Client: The target is a BLUF domain-containing protein from an unclassified Sphingomonas: MRQLLYVSSSTPSVVIDVPRIVAQSRQNNALDGVTGLLWSDGKRFLQVLEGPADSVSATFARIRRDPRHRAIVILHDREIETRQFGSWTMAQRGAGDSGDAFDAQMRRLLDNASDSVRGSFLGLIAARA

The starting antibody Fv, numbered sequentially along each chain, is: VH: EVQLVESGGDLVKPGGSLKLSCAASGFTFEYYYMSWVRQTPDKRLEWVATIDPDGEEKYYPDSVKGRFTISRDNAKNTLYLQMSSLKSEDSAMYYCARGDIQHALAFKYWGQGTLVTVSA VL: DIVMTQSPSSLTVTAGEKVTMSCTSSQSLDDEDGGDSPVTWYQQKPGQPPKVLIYWIDYRFSGVPDRFTGSGSGTDFTLTISSVQAEDLAVYYCQNIQNMRFTFGGGTKLELK

Co-folded model of the target and the binder:
Amino acid sequence: MRQLLYVSSSTPSVVIDVPRIVAQSRQNNALDGVTGLLWSDGKRFLQVLEGPADSVSATFARIRRDPRHRAIVILHDREIETRQFGSWTMAQRGAGDSGDAFDAQMRRLLDNASDSVRGSFLGLIAARA
Amino acid sequence: EVQLVESGGDLVKPGGSLKLSCAASGFTFEYYYMSWVRQTPDKRLEWVATIDPDGEEKYYPDSVKGRFTISRDNAKNTLYLQMSSLKSEDSAMYYCARGDIQHALAFKYWGQGTLVTVSA
Amino acid sequence: DIVMTQSPSSLTVTAGEKVTMSCTSSQSLDDEDGGDSPVTWYQQKPGQPPKVLIYWIDYRFSGVPDRFTGSGSGTDFTLTISSVQAEDLAVYYCQNIQNMRFTFGGGTKLELK
């Protein structure tokens, strides 16, 4: 099973319809057997994708062509034995959200993730300044 | 406050070995990618190695691959660089650096460096 | 590996002038990746480690003055200082990341008259 972790900048001129993105991504990933986590703060995306190698490859090819993503950095691309996520989920910090509530949600979503994946996402939270 | 303190720089002969250490404090060390970057006497900056949070992924430029090994001890908040088969072109100030994922791993935090001199 | 070439190697300007320096990659950063690679700009003063100014091509780090602007795409990237100040005397380095490989340019030294 393949696991891909990447970060990108969001394209400033592209309008982002978050509810529509989440619904479409959840449906597509469920059909392809892709699980993981997408984080966004309105400026950046951090995503981990996991599943069959062909499914992850097809999903990432769509991401590379997606005008919402700019300047993608692949952080790792590796083989894993077991899934670390039960489904595909998106987490986004809202403008009015408390930092503590968002941090708690992220920690729960990462309960079964490897130390590398968990550290990568939790480092985002810790490095707010 | 984030602090990175390098040690272990020394004068060594060509073909020799040296192990550098970087003591990290002020942050949860195991959450972050950590890197070594060197500055040669002519002031060029050269990336040397990067390691992921759990130490499973290690990355090197071709110039040091096979000779240098980056490692970390998360229980001791310490980053290491094991250098072997040292050459005169490895002479540099070696910096410990932390770059964050939300900044595309741009190196926001640097130590003060430790000097390595390779000379006959 | 990608080579990042900076030009000019040095500049001498008068305080208040606009300065533009460039960083050019040896390969297009939009090949199989389908987009631009992140480019970072650093400032280094004597006796100090480098200080990051710009990340992801054009994002300014907090605390970096508005006079510093990054831009570019493809193979060509620039750092612009809209009105040079005395404290801007330094060497400036660009850096890209692609496939977890970091490559620095050779630097541009900025001097004031």

Consultant: Nothing here has been made or tested; all structures and binding effects are predictions.

Client: Which way does binding move with heavy isoleucine 101 to leucine and glutamine 102 to leucine, plus light serine 37 to arginine and isoleucine 97 to valine?

Consultant: Downward, in the prediction. In CDR-H3, Leu102 adds target Trp39 and Ala127, but Leu101 loses target Val7, perhaps fitting that hydrophobic patch less well. The light replacements leave their contacts unchanged.

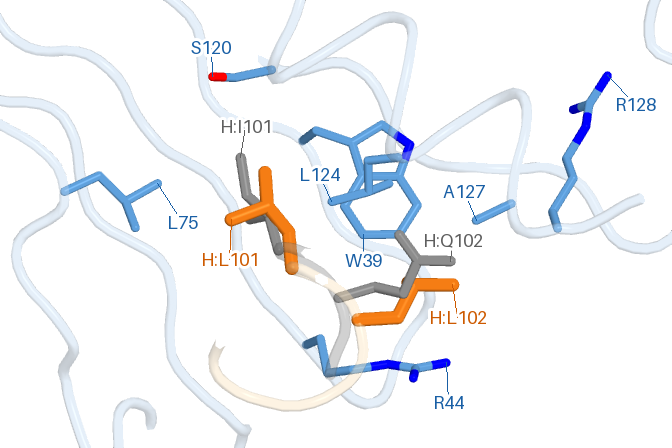
Heavy isoleucine 101 and glutamine 102 to leucine near target Arg44 and Leu75, with old side chains gray, new ones orange and target residues blue. In every panel, a dashed line is a polar contact in that particular model; the description keeps to bonds found in a majority of the models.

Client: Is the effect of heavy leucine 105 to valine, with light tryptophan 56 to glutamine and tyrosine 59 to valine, positive, negative or null?

Consultant: Strongly negative, as modelled, with no reliable placement. In the parent, CDR-L2's Trp56 covers target Val7, Ser8, Ser9 and Arg44, so losing its broad ring is a plausible cause.

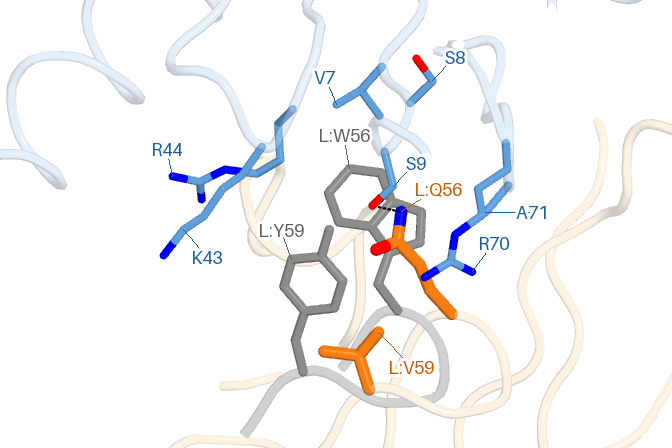
Light tryptophan 56 to glutamine and tyrosine 59 to valine, near target Val7, Ser9 and Arg44.

Client: Does heavy isoleucine 101 to valine, with light aspartate 33 to tyrosine, glycine 35 to isoleucine and isoleucine 57 to leucine, hurt binding?

Consultant: No, it is predicted to help, and this becomes the parent. CDR-L1's Tyr33 and Ile35 now lie against target Arg64, whose long side chain offers a packing surface. Val101 trades target Val7 and Ser120 for Leu124. No replacement earns the credit alone.

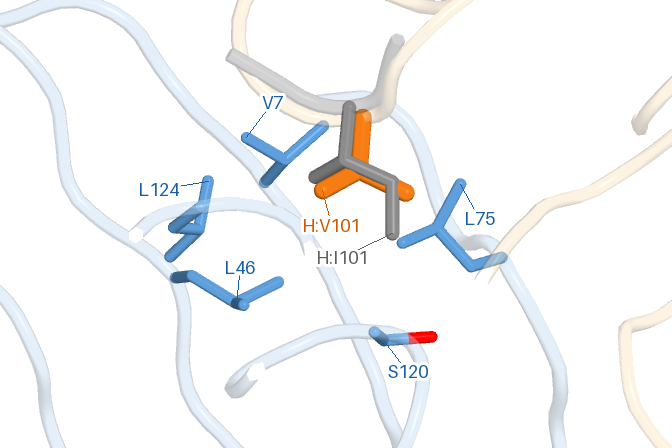
Heavy isoleucine 101 to valine, near target Leu46, Leu75 and Leu124.

Client: With heavy tyrosine 33 to phenylalanine, aspartate 54 to threonine and aspartate 100 to threonine, would the binder hold more firmly?

Consultant: No, much less firmly, by prediction, and its position becomes uncertain. The parent's Asp54, in CDR-H2, hydrogen-bonds to the backbone of target Ser116. Losing that may matter, as the other two only graze the target.

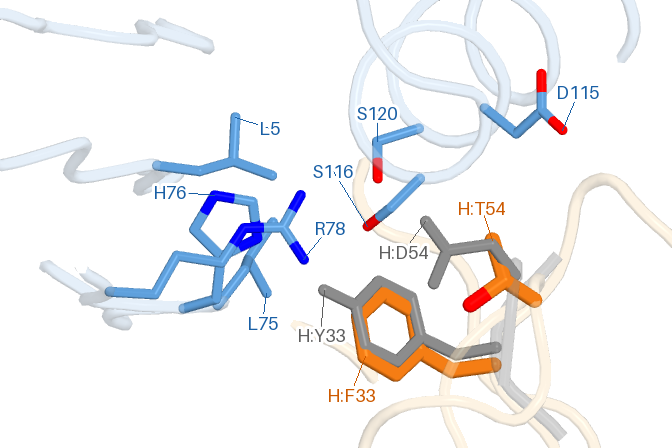
Heavy aspartate 54 to threonine and tyrosine 33 to phenylalanine, near target Ser116 and Leu75.

Client: Does heavy tyrosine 32 to tryptophan, with light aspartate 36 to asparagine and proline 38 to valine, improve binding?

Consultant: No, the prediction is roughly neutral, so the parent stays. Trp32 loses a backbone hydrogen bond to target Gly123 and Val38 loses target Ala71, while Asn36 gains a bond to target Ile72's backbone. These may offset one another.

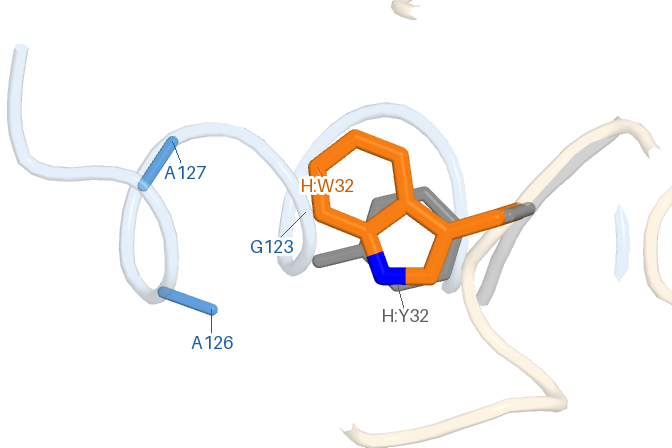
Heavy tyrosine 32 to tryptophan, beside target Gly123.

Client: Does heavy proline 53 to threonine, with light aspartate 58 to asparagine, raise, lower or preserve binding?

Consultant: It lowers predicted binding. Thr53 gains hydrogen bonds to the backbone of target Asp115 and Ser116, but neutral Asn58 gives up the salt bridge to target Arg70, probably the costlier change.

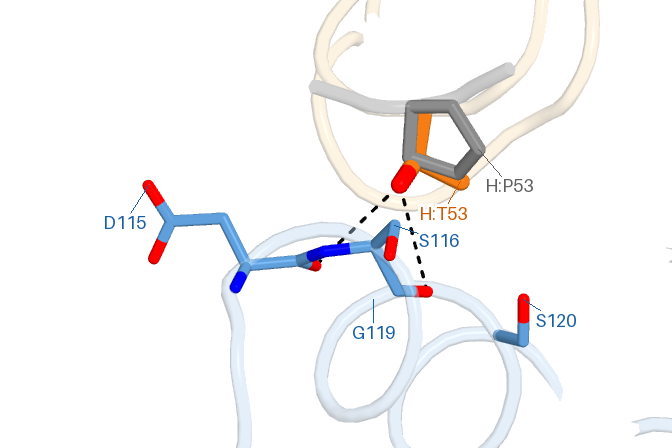
Heavy proline 53 to threonine, near target Asp115 and Ser116.

Client: Where does binding go with heavy tyrosine 31 to arginine and aspartate 54 to tyrosine, plus light serine 37 to phenylalanine and proline 38 to aspartate?

Consultant: Sharply downward, as computed, with no dependable pose. The parent's Tyr31 rests on the target helix around Gly119 and Gly123, and Pro38 on target Ala71 and Val73. Charges likely suit neither nonpolar surface, and Asp54 is again removed.

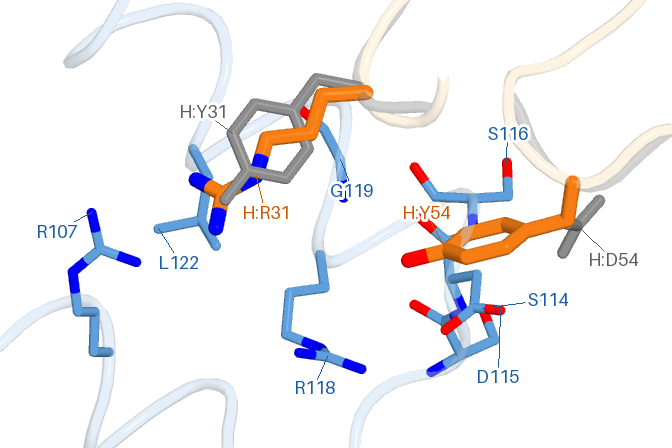
Heavy tyrosine 31 to arginine and aspartate 54 to tyrosine, overlaid on the parent's pose near target Ser116 and Gly119.

Client: What is the effect of heavy glutamate 57 to aspartate and glutamine 102 to tyrosine?

Consultant: Positive, in the prediction, and both carry forward. Tyr102 keeps glutamine's contacts with target Arg44 and Leu124, adds Trp39 and Arg128, and hydrogen-bonds to Asp41. A ring with a polar tip seems suited to this mixed surface. Asp57 retains the salt bridge to target Arg78, which heavy Asp54 now joins.

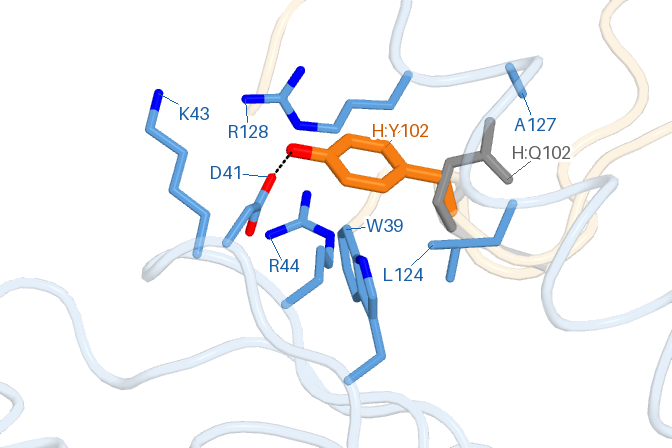
Heavy glutamine 102 to tyrosine, among target Trp39, Asp41, Arg44 and Arg128.

Client: Do heavy tyrosine 33 to glutamine, aspartate 100 to asparagine and tyrosine 102 to phenylalanine, with light tyrosine 59 to arginine, hurt binding?

Consultant: Yes, predicted binding falls steeply. Phe102 loses target Asp41, Trp39 and Leu124, while Gln33 and Asn100 stop packing against target Leu75 and Ala127, respectively. Arg59 also brings positive charge near target Arg44, which may repel it.

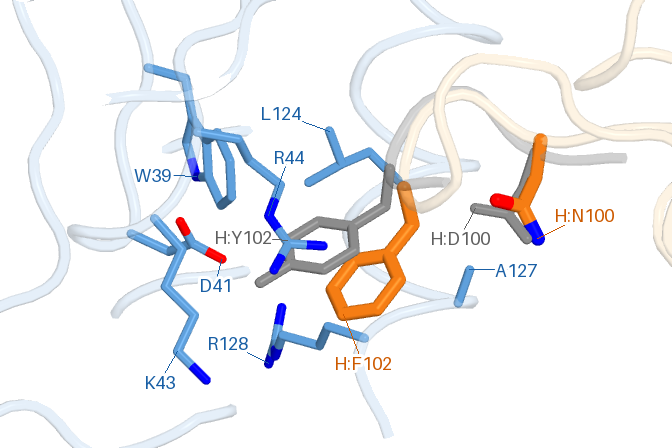
Heavy tyrosine 102 to phenylalanine and aspartate 100 to asparagine, near target Asp41 and Ala127.

Client: Would heavy tyrosine 33 to proline and aspartate 54 to glutamate, with light aspartate 36 to serine and tyrosine 55 to arginine, give a firmer hold?

Consultant: No, a far weaker one is expected. Pro33 loses tyrosine's packing and backbone hydrogen bond at target Leu75. Glu54 keeps aspartate's bonds but nears the like-charged target Asp115, and framework Arg55 makes no lasting contact.

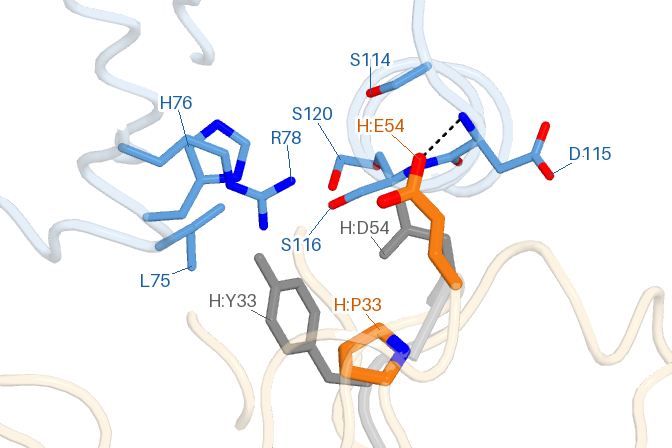
Heavy aspartate 54 to glutamate and tyrosine 33 to proline, near target Asp115 and Leu75.

Client: Does heavy aspartate 57 to asparagine, with light tyrosine 55 to arginine and methionine 100 to tyrosine, improve binding?

Consultant: No, modelled binding is much worse. Heavy positions 52, 54 and 57 all lose their salt bridges to target Arg78, which likely outweighs Tyr100's added contact with target Ile74. Arg55 may contribute too, appearing in both this design and the previous one.

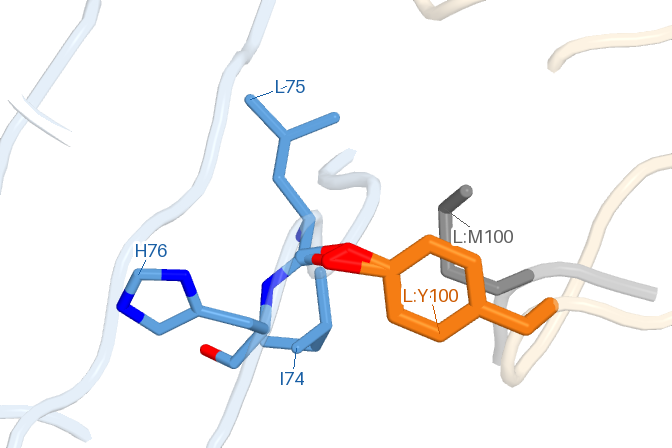
Light methionine 100 to tyrosine, beside target Ile74 and Leu75.

Client: Is binding raised, lowered or preserved by heavy tyrosine 33 to tryptophan and tyrosine 102 to glutamate, plus light proline 38 to threonine and tyrosine 59 to aspartate?

Consultant: Preserved, by prediction, and the parent stays. Glu102 gives up the ring's packing but forms a salt bridge with target Arg128, as Asp59 does with target Arg44. Trp33 still covers target Leu75. Charge pairing may compensate for the lost packing.

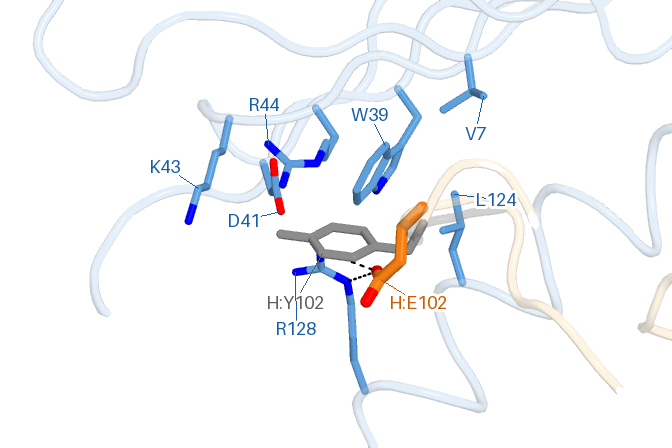
Heavy tyrosine 102 to glutamate, near target Arg44 and Arg128.

Client: Which direction does binding take with heavy tyrosine 32 to tryptophan and tyrosine 102 to phenylalanine?

Consultant: Steeply downward, as modelled. Trp32 still touches target Gly123 and appeared earlier in a neutral design, so suspicion falls on Phe102. Lacking the hydroxyl, it loses target Asp41 and Arg128 and, unlike glutamate, offers no salt bridge in exchange.

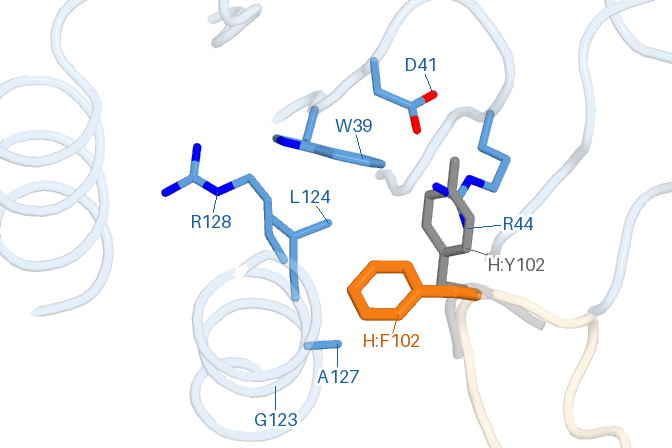
Heavy tyrosine 102 to phenylalanine, near target Trp39, Asp41 and Arg128.

Client: Is the effect of heavy valine 101 to glycine and leucine 105 to tryptophan positive, negative or null?

Consultant: Very negative, by prediction, with no trustworthy placement. Glycine removes the side chain that meets target Val7, Leu46, Leu75 and Leu124, while tryptophan may crowd the spot where leucine touches Leu75.

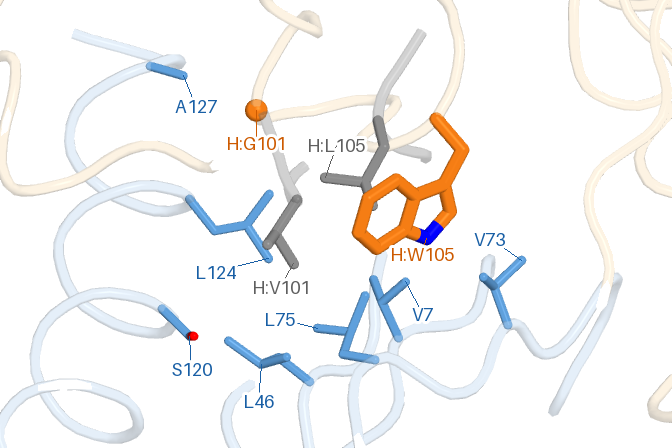
Heavy valine 101 to glycine and leucine 105 to tryptophan, near target Val7 and Leu75.

Client: Does heavy tyrosine 102 to arginine, with light aspartate 58 to asparagine, hurt binding?

Consultant: Yes, it is predicted to. Arg102 loses target Trp39 and Asp41 and sits near the like-charged Arg44. Asn58 again forfeits the salt bridge to target Arg70. Either could explain the decline.

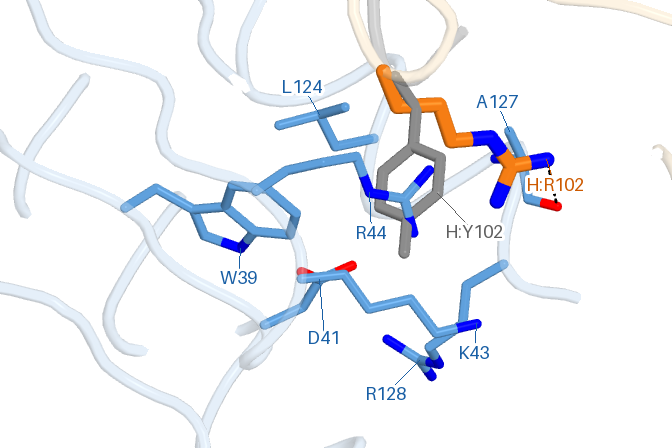
Heavy tyrosine 102 to arginine, near target Asp41 and Arg44.

Client: With heavy proline 53 to glutamine, glutamate 56 to serine and valine 101 to isoleucine, would the binder hold more firmly?

Consultant: Yes, more firmly, as computed, and all three are kept. Gln53 reaches along the target helix to Gly119 and hydrogen-bonds to Ser120. Ile101 trades target Leu46 for Ser120, and position 56 remains peripheral. The gains apparently outweigh heavy Asp54's lost salt bridge to target Arg78.

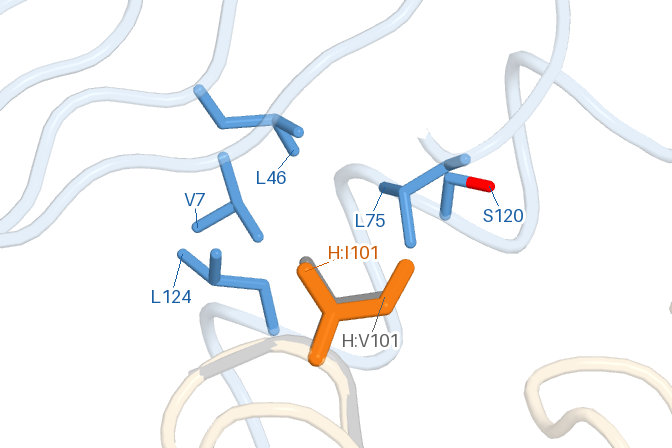
Heavy valine 101 to isoleucine, near target Val7, Ser120 and Leu124.

Client: Which design is best overall?

Consultant: That last one, predicted to bind far better than the start, with a confidently modelled interface: VH: EVQLVESGGDLVKPGGSLKLSCAASGFTFEYYYMSWVRQTPDKRLEWVATIDQDGSDKYYPDSVKGRFTISRDNAKNTLYLQMSSLKSEDSAMYYCARGDIYHALAFKYWGQGTLVTVSA VL: DIVMTQSPSSLTVTAGEKVTMSCTSSQSLDDEYGIDSPVTWYQQKPGQPPKVLIYWLDYRFSGVPDRFTGSGSGTDFTLTISSVQAEDLAVYYCQNIQNMRFTFGGGTKLELK

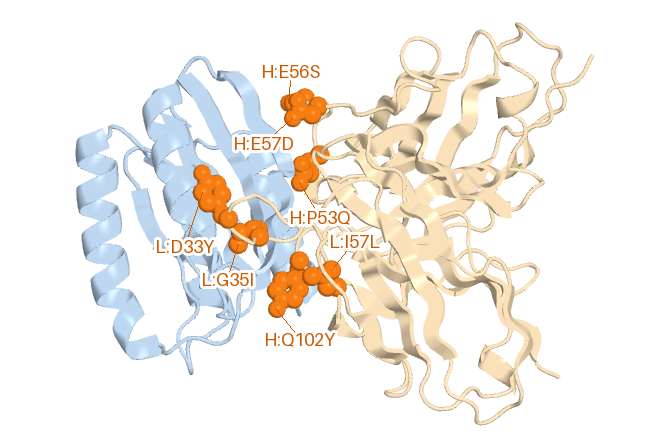
The final complex, target pale blue and binder pale orange, with side chains that differ from the start as orange spheres.

Client: What does this target want from a binder?

Consultant: The predictions favor isoleucine or valine at heavy 101, against target Val7, Leu75 and Leu124, and tyrosine at heavy 102, reaching target Asp41. They favor acids facing the target's arginines: heavy Asp52 and Asp57 at Arg78, and light Asp58 at Arg70. The best design also has heavy Tyr31, Gln53 and Asp54 along the target helix, light Trp56 over the target strands, and light Tyr33 and Ile35 against target Arg64.

They disfavor neutralizing heavy Asp57 or light Asp58, placing positive charge near target Arg44, putting phenylalanine at heavy 102, and stripping side-chain bulk from heavy 33, heavy 101 or light 56. Since the replacements come in groups, each preference remains an inference.